Scientist: The target is a lipoyl-binding domain-containing protein from Mycoplasmatota: MKLYKINVNGKSYEVEVESIEEIESKPVLKKQEPKEESKTNVLAPMQGKITTLNVKVGTTVKKGDVLMVLEAMKLENDILCPVDGYVRQLLIKENDQVEINQLMLVIG

The starting nanobody, numbered sequentially along its chain: QVQLQESGGGLVQAGGSLRLSCAASGNSISGFLVGWYRQAPGKEREFVAGIKRDRTGYADSVKGRFTISRDNAKNTVYLQMNSLKPEDTAVYYCAALDFGYYKPYWGQGTQVTVSS

Co-folded model of the target and the binder:
Amino acid sequence: MKLYKINVNGKSYEVEVESIEEIESKPVLKKQEPKEESKTNVLAPMQGKITTLNVKVGTTVKKGDVLMVLEAMKLENDILCPVDGYVRQLLIKENDQVEINQLMLVIG
Amino acid sequence: QVQLQESGGGLVQAGGSLRLSCAASGNSISGFLVGWYRQAPGKEREFVAGIKRDRTGYADSVKGRFTISRDNAKNTVYLQMNSLKPEDTAVYYCAALDFGYYKPYWGQGTQVTVSS
């Protein structure tokens, strides 16, 4: 006869078991979470002017959402969200001029 | 990968015409933002004309004289330059941008010289 003490939601139970099969499981507690390395920078792909800005700091976004409209080559171009997340930093405003590779926002 | 090759440059008298071609290889550029820039000696590179699908845009200095067009079957963008002036003298560069990749592709340039 084998008795096991099990704690569920802060309550202790004693359980009598007839047989036990050992199951390999990972120690899942203590985990570590990736930190800031999960953020994604959105850079200007071309020099131009931001004509529409659809997001602000804290906006929840999904991959494919139109974050802003960049006028480049005298034509409007949608800047699509590359990943799911939310806007952590916003470094540009409507009507700003941007240069190629300028950081525009950070998604986390 | 996309590679761009400009052609059609040369020497022409003022008032004349040239047609530049930007032929793309590697992948189709039919959905790209494609345009022409130019750089004269001692000046900054400046925008000339752009095309995306069926929409076009022009720098004010070339409106009415230059026409940009696209032939998707040939994977080529053209710049028809009419009523050329000496100030149009420059190296003309083709640029193509797929916003999914966030990097423009550039050609090596073709020289246009307009003599008076």

All structures and binding effects here are predictions from computed models, not measurements.

Scientist: What happens with F32M in the binder's CDR1, together with K103S and P104L in CDR3?

Colleague: They bring a large predicted gain and become part of the parent sequence. Positions 32 and 103 have no steady target contact before or after, and L104 meets target I100 as the proline does. Binder Y102 loses its hydrogen bond to the backbone of target L80. Leucine may suit that greasy patch better, but no single change can take the credit.

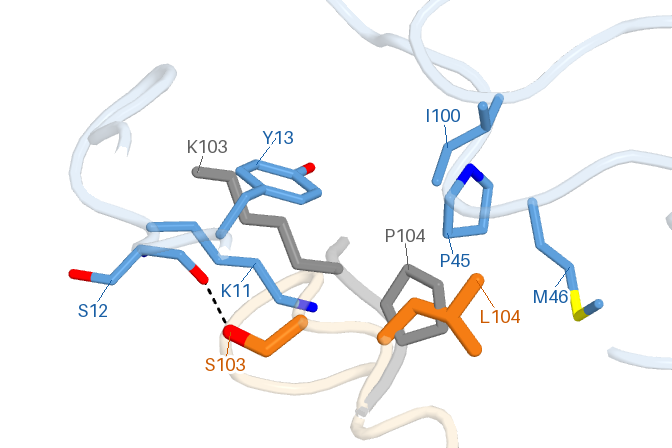
P104L and K103S near target P45, M46 and I100, with the old binder overlaid on the new pose, old side chains gray, new ones orange and target residues blue. Only one of the repeated predictions is pictured each time, with dashes for its possible hydrogen bonds; the text goes by what most predictions agree on, which may be fewer bonds.

Scientist: What about G50S in CDR2?

Colleague: It is predicted to weaken binding, so G50 stays. The glycine only grazes target M73 and L75, whereas serine presses against M73 and hydrogen-bonds to its backbone. That bond may not repay the cost of crowding a tight spot.

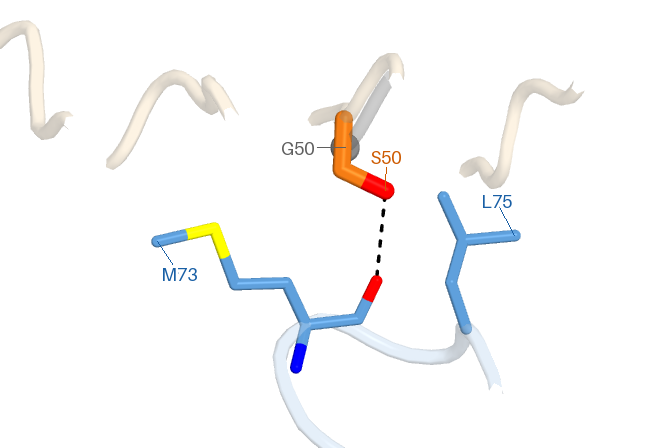
G50S beside target M73 and L75.

Scientist: And G35N in CDR1, with L97I and S103G in CDR3?

Colleague: That gives a large predicted loss and is dropped. In the parent sequence, G35 brushes target M73, L97 rests on target P45 and M46, and S103 has no steady partner. The variant has no reliable docking, and this step cannot separate the causes.

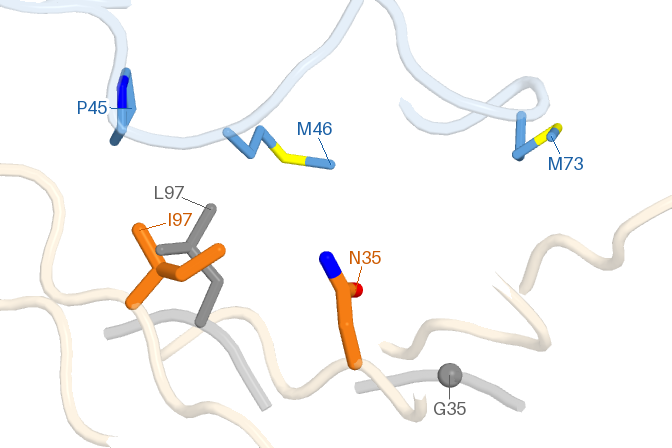
L97I and G35N with target P45, M46 and M73.

Scientist: How does G35S fare alone?

Colleague: The predicted loss is large again, and the model cannot place the binder with confidence. Glycine has no side chain, so it probably leaves room for target M73 that even serine would intrude on.

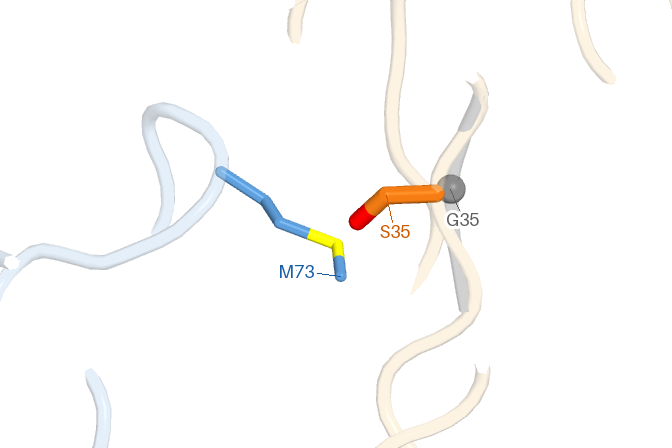
G35S near target M73, with the variant overlaid on the earlier pose.

Scientist: And G35D?

Colleague: It too is predicted to weaken binding greatly, with no dependable pose. Aspartate would put both bulk and charge beside the nonpolar side chain of target M73. G35 remains.

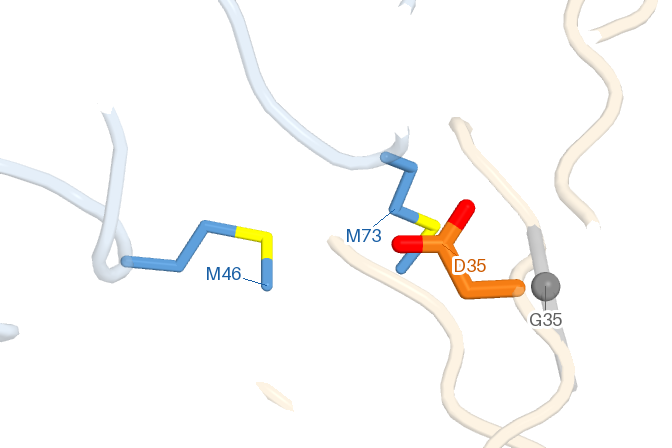
G35D near target M46 and M73, with the variant overlaid on the earlier pose.

Scientist: What does F99H do in CDR3?

Colleague: It produces a predicted loss and is set aside. Phenylalanine lies against target P45, N77 and I79, while histidine only skims D78. Binder Y102 regains its bond to the target L80 backbone, but that apparently cannot replace the lost nonpolar packing.

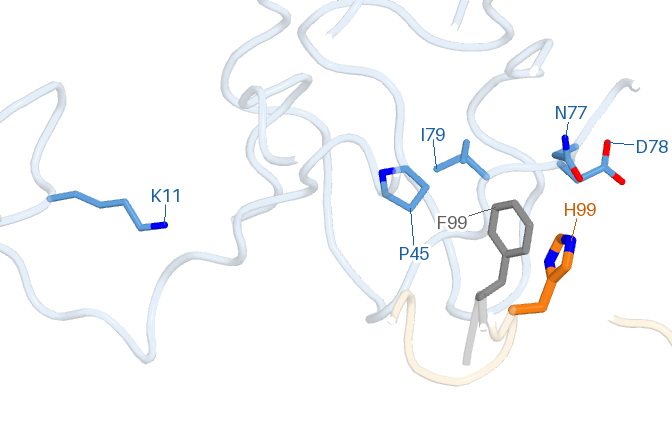
F99H among target P45, N77, D78 and I79.

Scientist: What about G57Q in CDR2?

Colleague: Binding is predicted to weaken sharply, so G57 stays. Glutamine turns light contact with target M73, K74 and L75 into firmer contact with K74 and L75, and binder L104 reaches target M46. Those contacts don't explain the loss, though this position may need glycine's small size or backbone freedom.

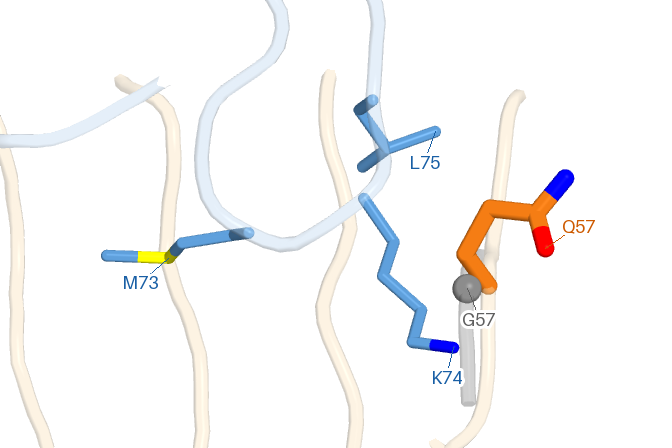
G57Q beside target M73, K74 and L75.

Scientist: How about Y101A in CDR3?

Colleague: That is a predicted gain, and it joins the parent sequence. Neither side chain holds a steady target contact, but neighbouring Y102 now leans on target L43. Removing the ring may let the loop settle more favorably.

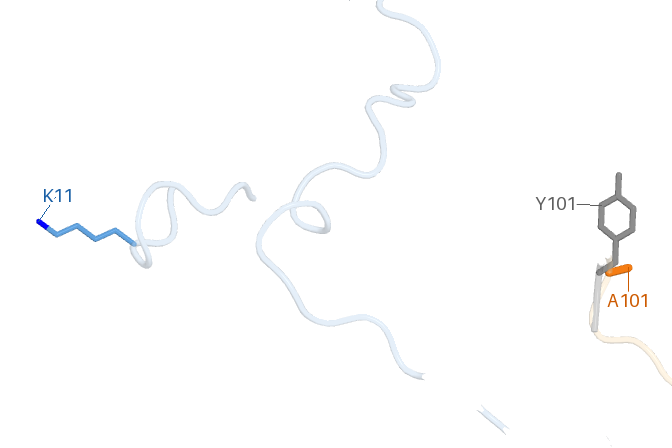
Y101A with target K11.

Scientist: What does L97I do by itself?

Colleague: It is predicted to weaken binding, and L97 is kept. Isoleucine holds on to target M46 but loses P45, while binder Y102 loses both its packing and a backbone hydrogen bond with target L43. Isoleucine is just as greasy, so its branching close to the backbone is the likely trouble.

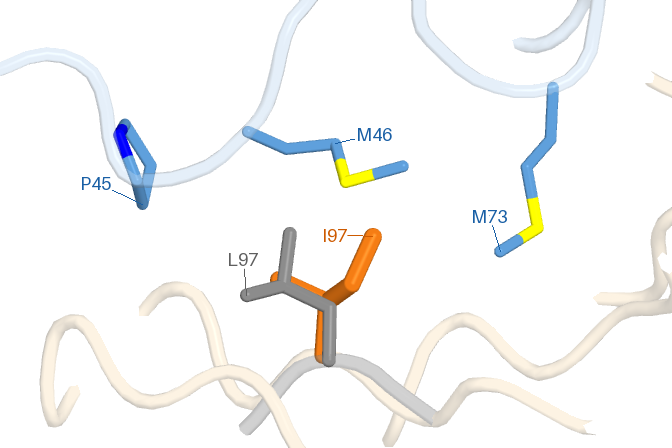
L97I with target P45, M46 and M73.

Scientist: And F99T?

Colleague: The result is a predicted loss, so it is not adopted. Threonine gives up the ring's packing against target P45, N77 and I79 and merely grazes N77 and D78. Binder Y102 shifts from target L43 to V42, I79 and the L80 backbone. Like histidine, threonine seems a poor cover for P45.

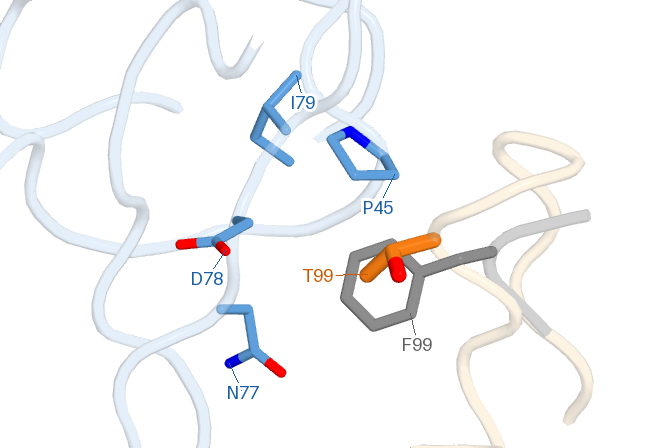
F99T among target P45, N77, D78 and I79.

Scientist: What happens with L33F in CDR1?

Colleague: It causes a large predicted loss and is discarded. Leucine nestles against target A72, M73 and L75, but with phenylalanine no trustworthy pose emerges. The rigid ring is probably too bulky for that space.

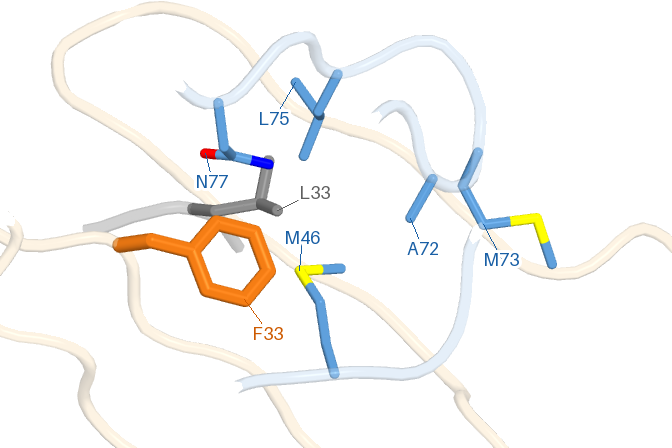
L33F near target A72, M73 and L75.

Scientist: What about F99L?

Colleague: This change is predicted to strengthen binding and enters the parent sequence. Leucine keeps target P45 and N77, though it lets go of I79. Binder L104 adds contact with target M46, and the salt bridge from binder D60 to target K74, seen in the starting design, returns. A smaller side chain that is still nonpolar may let the whole interface seat better.

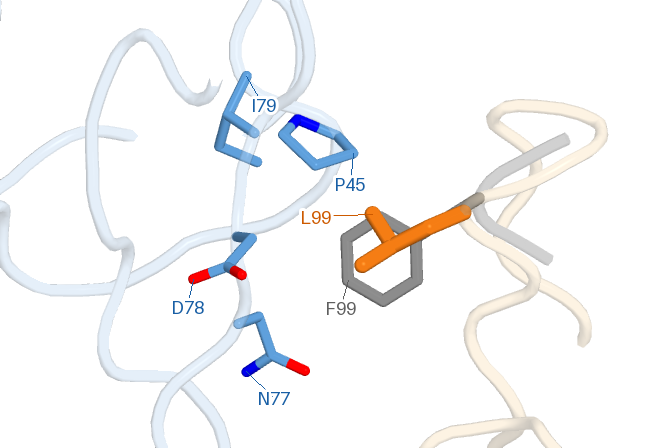
F99L among target P45, N77, D78 and I79.

Scientist: And L33I?

Colleague: A predicted loss follows, so L33 stays. Isoleucine keeps target M73 but trades A72 and L75 for N77. Binder K52 gains a hydrogen bond to the target E76 backbone, while the D60 salt bridge disappears. Taken with the phenylalanine result, this suggests the site favors leucine's particular shape.

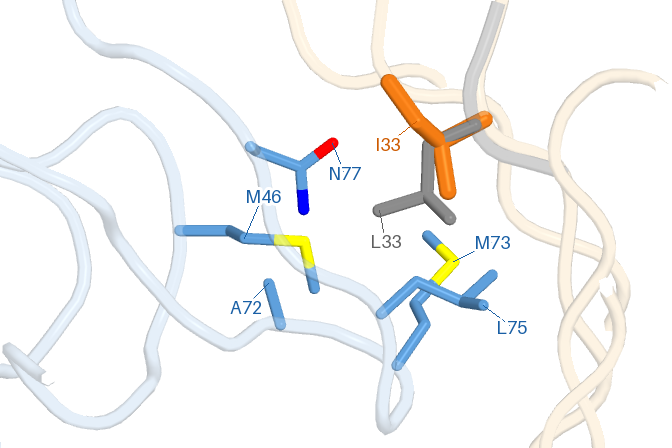
L33I near target A72, M73, L75 and N77.

Scientist: What if L33I comes with G57F and, in CDR3, Y102H?

Colleague: The predicted loss is large, and none is kept. With no credible pose, the new contacts are unknown. The changes disturb L33's packing, put a ring where G57 skirts target M73 to L75, and replace the tyrosine that lies on target L43 and P45. Other steps cast suspicion on positions 33 and 57, but histidine's share is unclear.

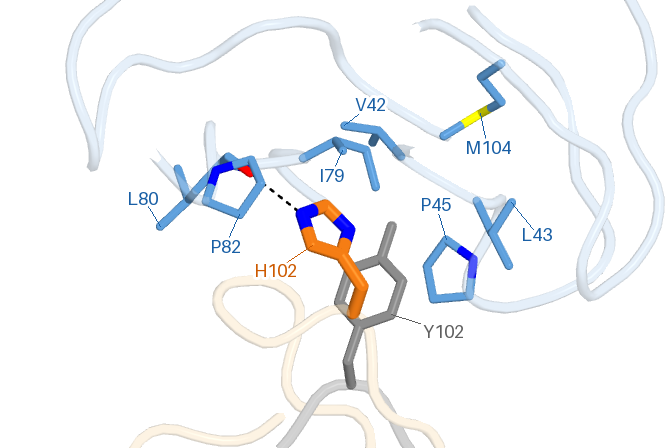
Y102H near target L43, P45 and I79.

Scientist: And G35I with Y102F, plus I51L in CDR2?

Colleague: Together they are predicted to weaken binding severely, leaving the docking uncertain and the parent sequence unchanged. Binder I51 has only a glancing contact with target L75, and phenylalanine lacks the hydroxyl with which Y102 may bond to the target L43 backbone. Filling the space at G35 beside target M73 could suffice to explain the loss, so the other changes can't be judged.

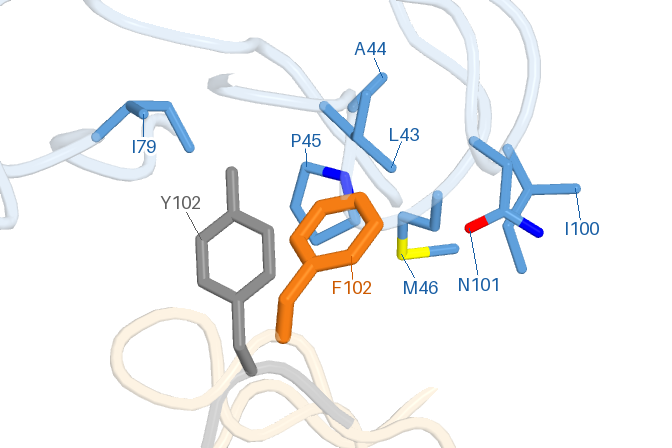
Y102F near target L43, P45 and I79, with the variant overlaid on the earlier pose.

Scientist: What does L104Q do?

Colleague: It brings a large predicted loss, so L104 stays. Leucine spans target M46 and I100, while glutamine keeps only I100. Binder L97 slips off target P45 and picks up M73, as L99 reaches M46 and Y102 reaches A44. A polar amide probably suits this nonpolar patch poorly, and the loop appears to shift in response.

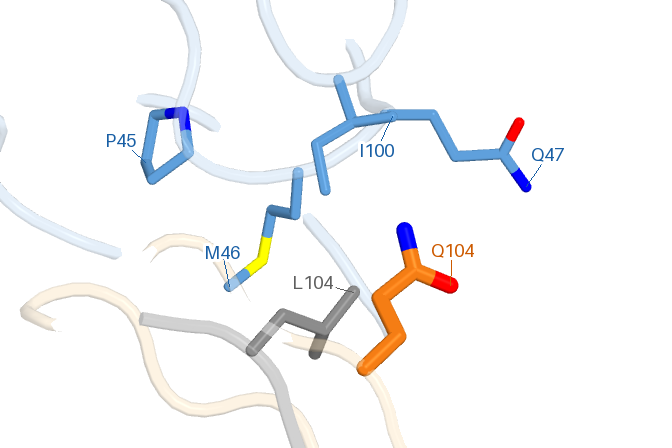
L104Q among target P45, M46, Q47 and I100.

Scientist: Which design comes out best overall?

Colleague: The one carrying F32M, F99L, Y101A, K103S and P104L, which has a confidently modelled interface and a large predicted gain over the start: QVQLQESGGGLVQAGGSLRLSCAASGNSISGMLVGWYRQAPGKEREFVAGIKRDRTGYADSVKGRFTISRDNAKNTVYLQMNSLKPEDTAVYYCAALDLGAYSLYWGQGTQVTVSS

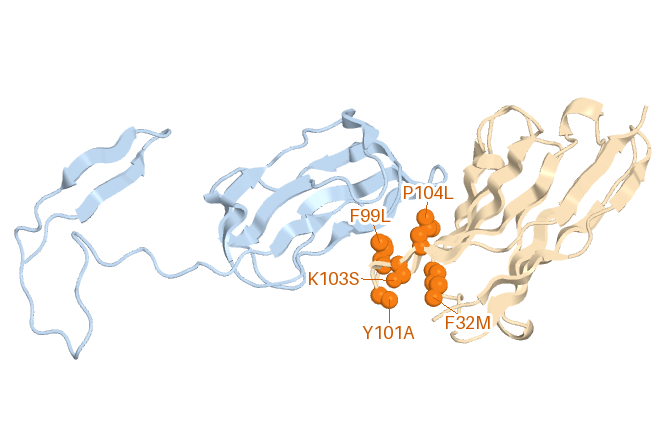
The final complex, with the target pale blue, the binder pale orange and side chains that differ from the start as orange spheres.

Scientist: So what does this target want from a binder?

Colleague: The predictions favor well-fitted nonpolar side chains around target P45, M46 and M73. Leucine does best of those tried at binder 33, against A72, M73 and L75; at 97, against P45 and M46; at 99, against P45 and N77; and at 104, against M46 and I100. Framework Y37 and F47 also cover target M73, and Y102 lies on target L43 and P45. The modelled polar links run from binder K52, D60 and Y102 to target N77, K74 and the L43 backbone respectively, although their individual worth is untested.

The predictions also favor glycine at binder 35, 50 and 57, all close to target M73, and alanine over tyrosine at 101. They argue against a ring at 33, isoleucine at 33 or 97, and polar residues at 99 or 104. An extra contact or hydrogen bond is no guarantee of a predicted gain, especially where it takes up the room a glycine leaves.